Reshaping a minibinder against a universal stress protein

The target is a universal stress protein family member from Bacillota, possibly a single domain of the full protein. Its binding site consists of the edge of a β-strand and the face of a neighbouring helix.

Target sequence: MKDHKNVMVCVTQQKTCKRLIMGGYNEINEGDNLYIIHVVSENDNFLYNSNDGEALEYLFDASKKVGADLTVIRSKDVIKAISDFAIKNNITHIIMGSSPSDKDIENSNITRVLKEMLPKAKFIII

Starting minibinder, 63 residues: DPDDVDIYTFRLDPEKKVVEVEMTSSKPVYHLVLPVNKEILRNFFASIPLSIEEIAKKYKKLQ

The predicted pose of the binder on its target:
Amino acid sequence: MKDHKNVMVCVTQQKTCKRLIMGGYNEINEGDNLYIIHVVSENDNFLYNSNDGEALEYLFDASKKVGADLTVIRSKDVIKAISDFAIKNNITHIIMGSSPSDKDIENSNITRVLKEMLPKAKFIII
Amino acid sequence: DPDDVDIYTFRLDPEKKVVEVEMTSSKPVYHLVLPVNKEILRNFFASIPLSIEEIAKKYKKLQ
Repeated sequence: MKDHKNVMVCVTQQKTCKRLIMGGYNEINEGDNLYIIHVVSENDNFLYNSNDGEALEYLFDASKKVGADLTVIRSKDVIKAISDFAIKNNITHIIMGSSPSDKDIENSNITRVLKEMLPKAKFIII
Repeated sequence: DPDDVDIYTFRLDPEKKVVEVEMTSSKPVYHLVLPVNKEILRNFFASIPLSIEEIAKKYKKLQ
């Protein structure tokens, strides 16, 4: 029984999204699946860009370069939305960014909670 | 409430030169097929502050 990988790339910031997407692409082999997702709360702009159209165009362009589908989610509960997507799609590997500064505490908390909710998934922090 | 999510999935089909769009909320799923055209895609992305129902109605005429 050979298991394929279902790799999920959780992008949060425009500055790091290309690095994370490439990390996910480098993780897959033939037969594996690559999912690029961006989840924001109800009141946030995508990628914290003041223009959602520009943010989504940028993210889609980056996703196209690796041939992956793009999933964008607006939710009242960001952590639950990520977890639900991971369970629904049988995600085995989760690519997330390291905190590039100590000021990004929210992203650090999301990773910690997700590890508790998805204990069987392998987290790759880059 | 988990039923209060808006989910947009974008898939490029480079052979057919289209973008397949799936839009899902707590209600019916909508599917659109958009030509790979910079102005059309840019306008679609700019429309996302609208509800999924409004987007589907606006783009029904492109199908």

All structures and effects on binding described here were computed, so they are plausible estimates rather than measurements.

At the start, binder D6, Y8 and F10 formed backbone hydrogen bonds with target R74, V72 and L70, pairing the two strands. The binder's first helix laid F45 against the target helix and supplied a salt bridge from R42 to target E57. Each mutant of the binder was compared with the template, meaning the best design up to that point.

Relative to the starting template, V5L/F10H/R11D greatly weakened the predicted association. Binder V5 had rested on target S75, R11 on target D69, and F10 on target F60 and L70. The mutant could not be placed reliably. A polar histidine on a hydrophobic patch and an aspartate beside another acid were both plausible liabilities.

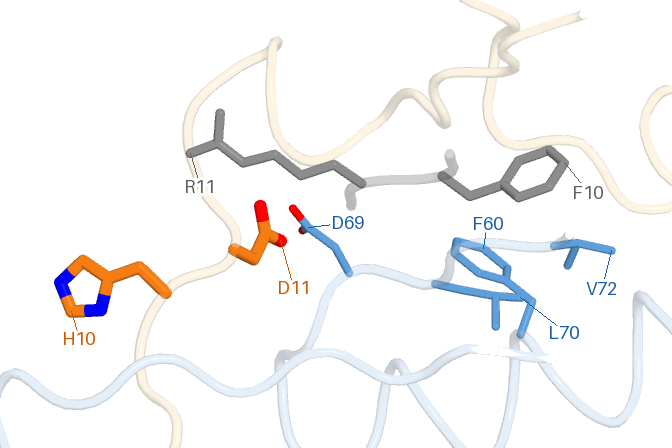
F10H and R11D laid onto the earlier pose near target F60, D69, L70 and V72, with old side chains gray, new ones orange and target residues blue. Dashes in these pictures mark polar contacts in a single prediction; only those that persist from model to model count as bonds in the text.

Under F10A/R11N/F45G, the modelled interface became far weaker, and no trustworthy binding mode emerged. Both binder phenylalanines had leaned on target F60, with F45 also covering target G53, L56 and E57. Removing both rings probably emptied the hydrophobic centre, although R11N may have contributed.

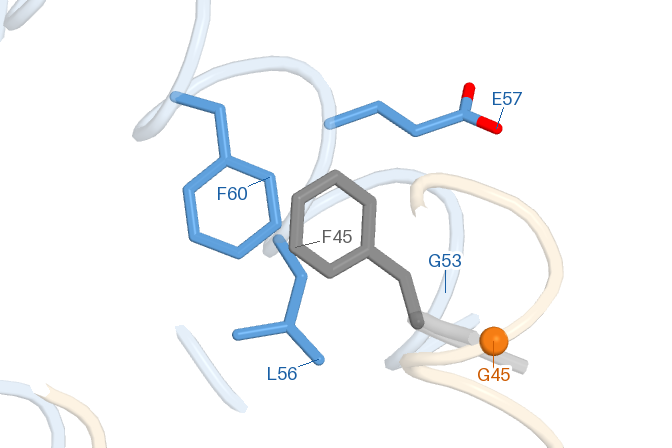
F45G beside target G53, L56, E57 and F60.

Applied to this binder, V5N/Y8I/R11N/F45L was predicted to be highly detrimental. Binder N5 gained a hydrogen bond to target S75 and I8 kept the strand pairing, but N11 only grazed target D69. Binder L45 held target L56 and E57 while losing G53 and F60, suggesting that leucine was too small to span the helix face.

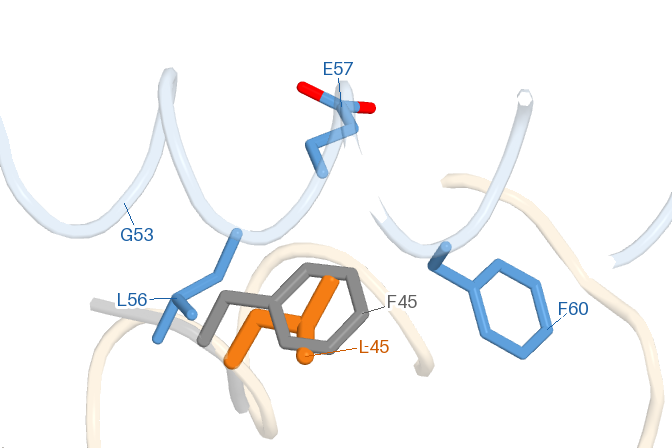
F45L with target G53, L56, E57 and F60.

D6E/P49A improved the predicted affinity and became the template. Binder D6 had held target R74 through the backbone alone, whereas glutamate, one methylene longer, added a salt bridge. Engaging that arginine with a side chain may have helped. Binder position 49 made no lasting contact before or after, but replacing its proline could have eased the neighbouring I48 toward its new contact with target D52.

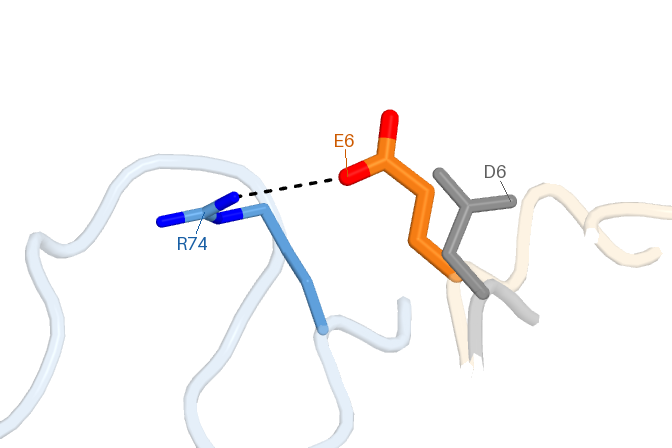
D6E next to target R74.

With L12F/I48Y applied, predicted binding was reduced. Binder F12 met target K64, just as the leucine had. Binder Y48 kept target L56 and traded D52 for F46 and R74, while binder Y8 lost its packing against target V72. The extra bulk may have disturbed the fit along the strand.

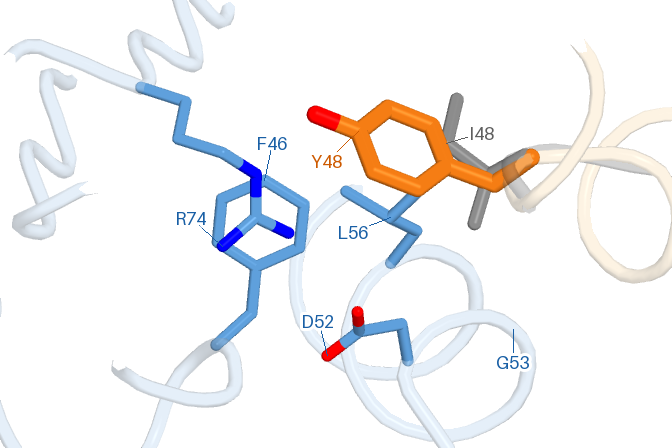
I48Y among target F46, D52, G53, L56 and R74.

As a result of I7V/Y8Q/L41M, the computed affinity fell. Binder V7 still touched target I73, and M41 still touched target F60. Binder Q8 preserved the backbone bond to target V72 but lacked the tyrosine's packing there, which made the missing ring the likeliest cause.

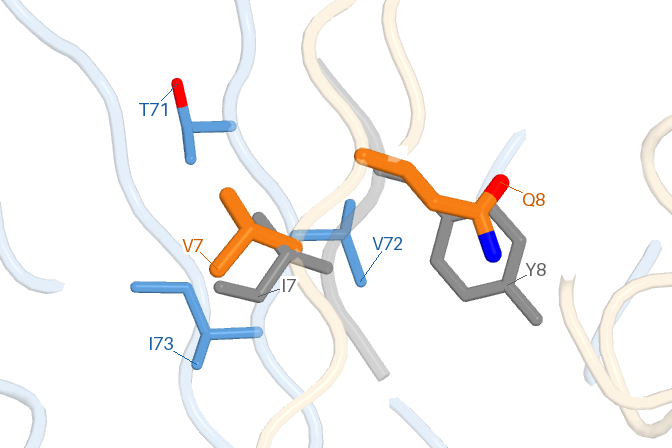
Y8Q and I7V alongside target T71, V72 and I73.

Compared with the template, F10I/V19A/F45M/I48L sharply weakened the modelled association. Binder I10 no longer packed against target L70, A19 fell short of target F60, and M45 gave up target G53 and E57. A new backbone hydrogen bond from binder L48 to target R74 apparently could not offset this general thinning of the interface.

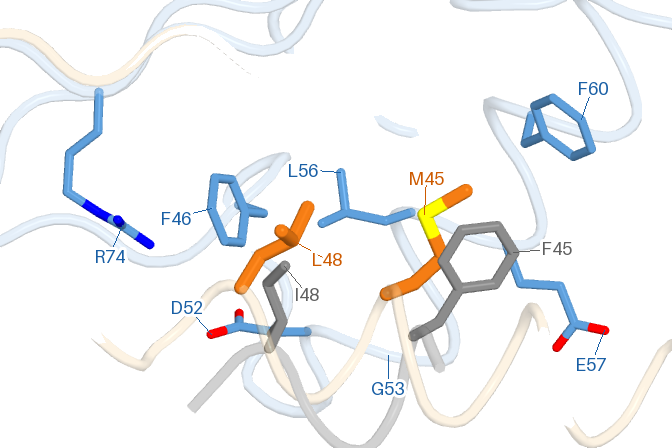
F45M and I48L with target F46, D52, G53, L56, E57, F60 and R74.

Under P2I/I7L/F10S/V19E, the predicted interface became much weaker, leaving no dependable placement to inspect. Binder P2 had made no stable contact and I7 had lain on target I73, while F10 and V19 had both touched target F60. Serine and a charged glutamate were probably poor neighbours for that aromatic ring.

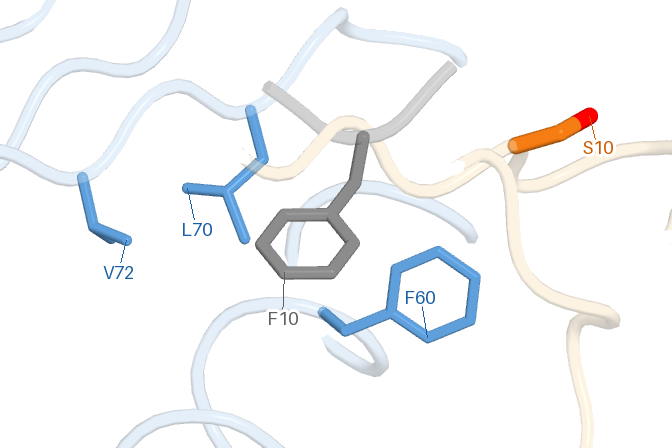
F10S laid onto the earlier pose near target F60, L70 and V72.

In this binder, F10A/V36K was predicted to be detrimental. Binder A10 kept its backbone bond and some contact with target F60, but lost the packing against target L70. Binder V36 had only brushed target K64, and lysine now put a like charge beside it. Either change could have outweighed a new salt bridge from binder D3 to target K80.

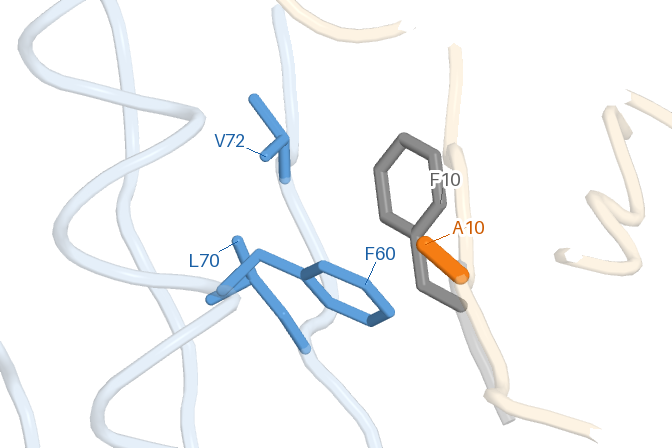
F10A facing target F60, L70 and V72.

E6V/F10L/I48V lowered the expected affinity. Binder V48 retained the contacts with target D52 and L56, but V6 lost the salt bridge to target R74, and L10 stopped packing against target L70. The backbone bonds at both strand positions survived, so the cost probably lay with the side chains. Binder Y8 also lost its packing against target V72, and T9 its hydrogen bond to target T71.

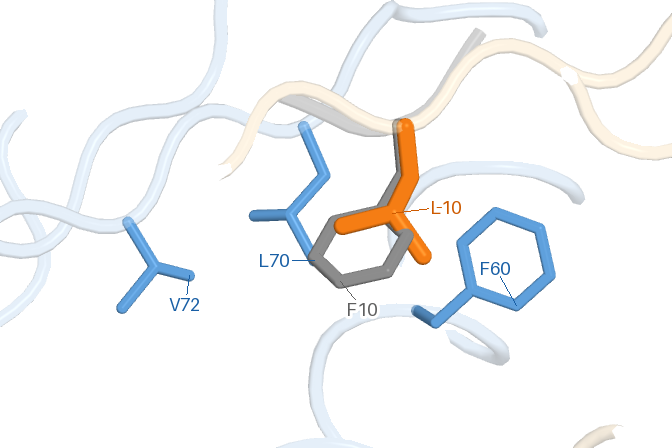
F10L with target F60, L70 and V72.

With R42V/I48L/K57E/Y59F applied, modelled binding was enhanced, and all four substitutions were carried forward. Binder V42 gave up the arginine's salt bridge and instead nestled against target G53, E54 and E57. Binder L48 exchanged packing against target D52 and L56 for a backbone hydrogen bond to target R74, and binder F10 now reached target V72. The substitutions at binder positions 57 and 59, in the second helix, made no persistent contact. Closer seating of the first helix was a reasonable explanation, though no substitution was tested alone.

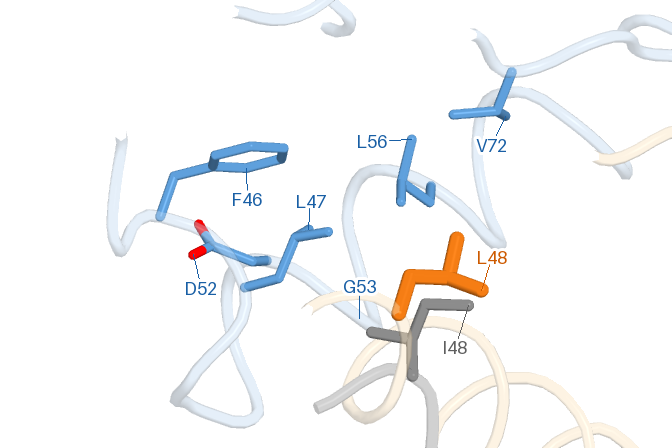
I48L among target F46, L47, D52, G53, L56 and V72.

As a result of F10Y/A49F, predicted affinity declined. Binder Y10 kept all the phenylalanine's contacts, while F49 swapped packing against target Y48 for a backbone hydrogen bond to target R74. These contacts did not clearly explain the decline, although a hydroxyl may be costly in such nonpolar surroundings.

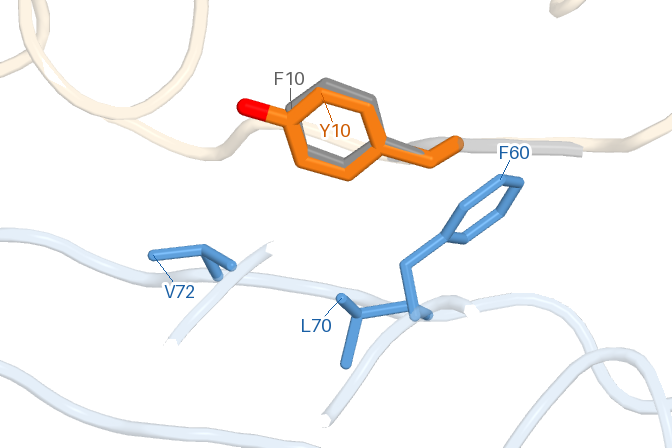
F10Y beside target F60, L70 and V72.

Relative to the template, Y8V/K38R/V42A greatly weakened the computed association. Binder R38 turned a packing contact with target E57 into a salt bridge. However, binder V8 lost its packing against target V72, and A42 scarcely reached the helix that valine had covered. Binder F10 and L41 also slipped off target V72 and F60, respectively. The added charge pair seemed a poor substitute for close packing.

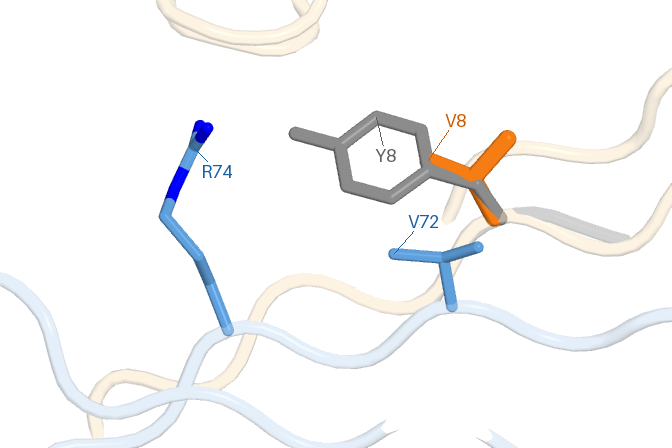
Y8V near target V72 and R74.

Under D1L/D4N/E6P, the modelled interface became neither stronger nor weaker, and the template stayed. Binder positions 1 and 4 lost only glancing contacts. Binder P6 kept the backbone bond to target R74, presumably through its carbonyl, and packed against the arginine, suggesting that the salt bridge was replaceable.

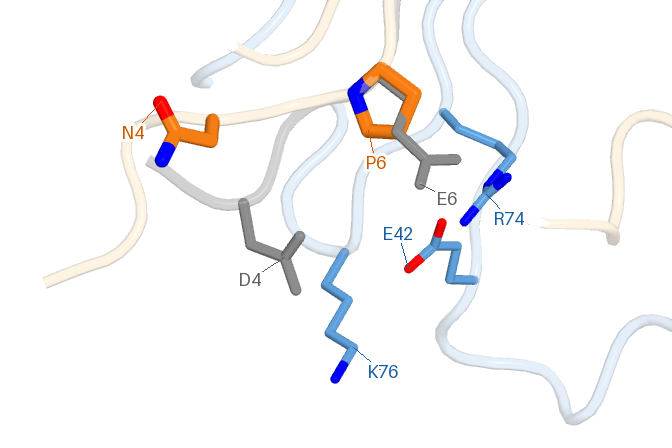
E6P and D4N with target E42, R74 and K76.

Applied to the template, Y8F/P14D was predicted to be neutral and was not kept. Binder F8 preserved the backbone bond and packing with target V72 and also lay against target R74, while binder position 14 stayed out of contact. The ring at position 8 therefore seemed to matter more than its hydroxyl.

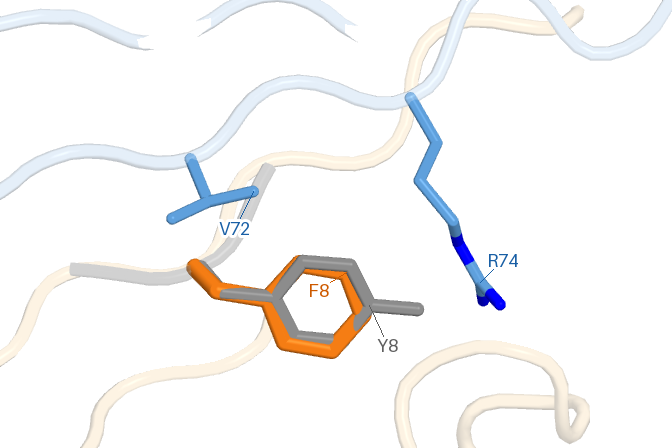
Y8F alongside target V72 and R74.

D4E/E6L left the predicted affinity about where it was, so the template was retained. Binder E4 was peripheral, as the aspartate had been. Binder L6 replaced the salt bridge with packing against target R74, whose long side chain offers nonpolar surface as well as charge.

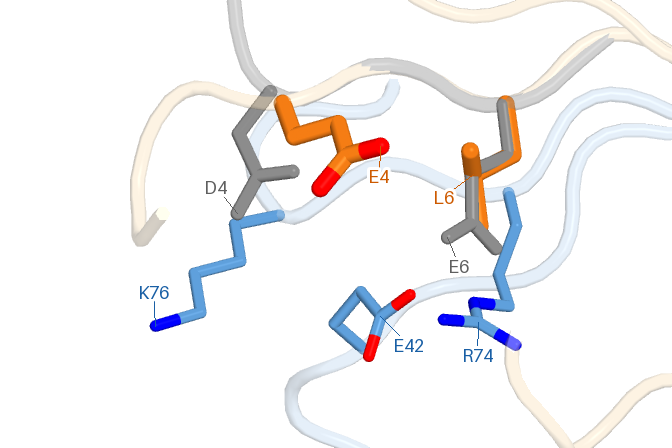
E6L and D4E near target E42, R74 and K76.

With T9G/L41A/F45I/A46L applied, expected binding was severely reduced, and the binder could not be positioned with confidence. Binder T9 and A46 had made only light contacts, whereas L41 and F45 had both pressed on target F60. Lost packing, a flexible glycine in the pairing strand and crowding by the new leucine could each have played a part.

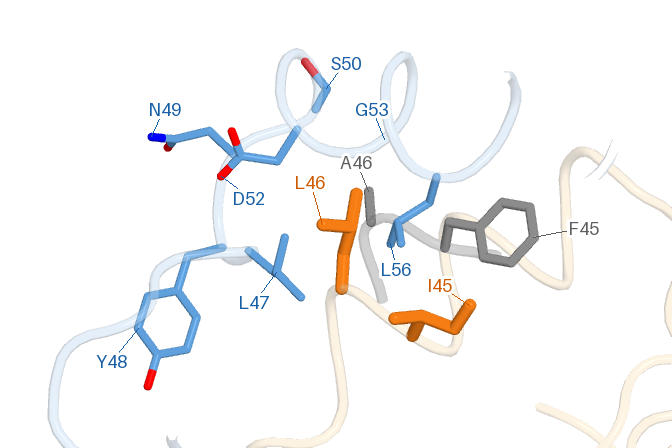
F45I and A46L with target L47, Y48, N49, S50, D52, G53 and L56.

As a result of E6A/L12A/V36L, predicted affinity was gained, and the mutant became the template. Binder L36 reached target F60, where valine had merely skimmed target K64, and binder A12 touched target F60 as well as K64. Binder A6 exchanged the salt bridge for packing against target R74, which also gained hydrogen bonds with binder Y8 and the L50 backbone. Since similar arginine contacts had appeared in neutral mutants, fuller enclosure of target F60 was the more likely source of the gain.

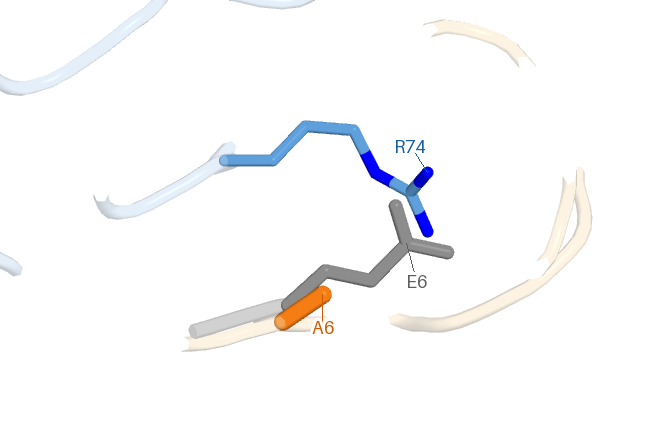
E6A next to target R74.

The best design overall carried D6A/L12A/V36L/R42V/I48L/P49A/K57E/Y59F relative to the start. It was predicted to bind far better than the starting binder, with a confidently modelled interface.

Final sequence: DPDDVAIYTFRADPEKKVVEVEMTSSKPVYHLVLPLNKEILVNFFASLALSIEEIAEKFKKLQ

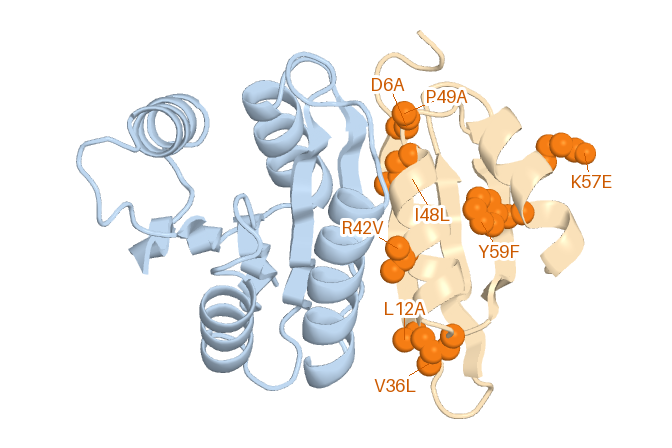
The whole final complex, with the target pale blue, the binder pale orange and side chains that differ from the start as orange spheres.

The predictions favored a binder that paired its backbone at positions 6, 8 and 10 with target R74, V72 and L70, and surrounded target F60 with nonpolar side chains. Binder F10 and F45 appeared central, since every mutant that replaced either fared worse, though always alongside other substitutions. Binder A12, V19, L36 and L41 completed that cluster. Position 8 suited an aromatic ring over target V72, and position 42 suited valine against the target helix. Position 6 accepted glutamate, proline, leucine or alanine, each of which engaged target R74, and the binder backbone at 48 and 50 offered that arginine further hydrogen bonds.

The same predictions argued against polar or charged groups in the cluster around target F60, a positive charge beside target K64, nonaromatic residues at binder positions 8, 10 and 45, and trimming position 42 to alanine. Salt bridges appeared dispensable when close packing took their place.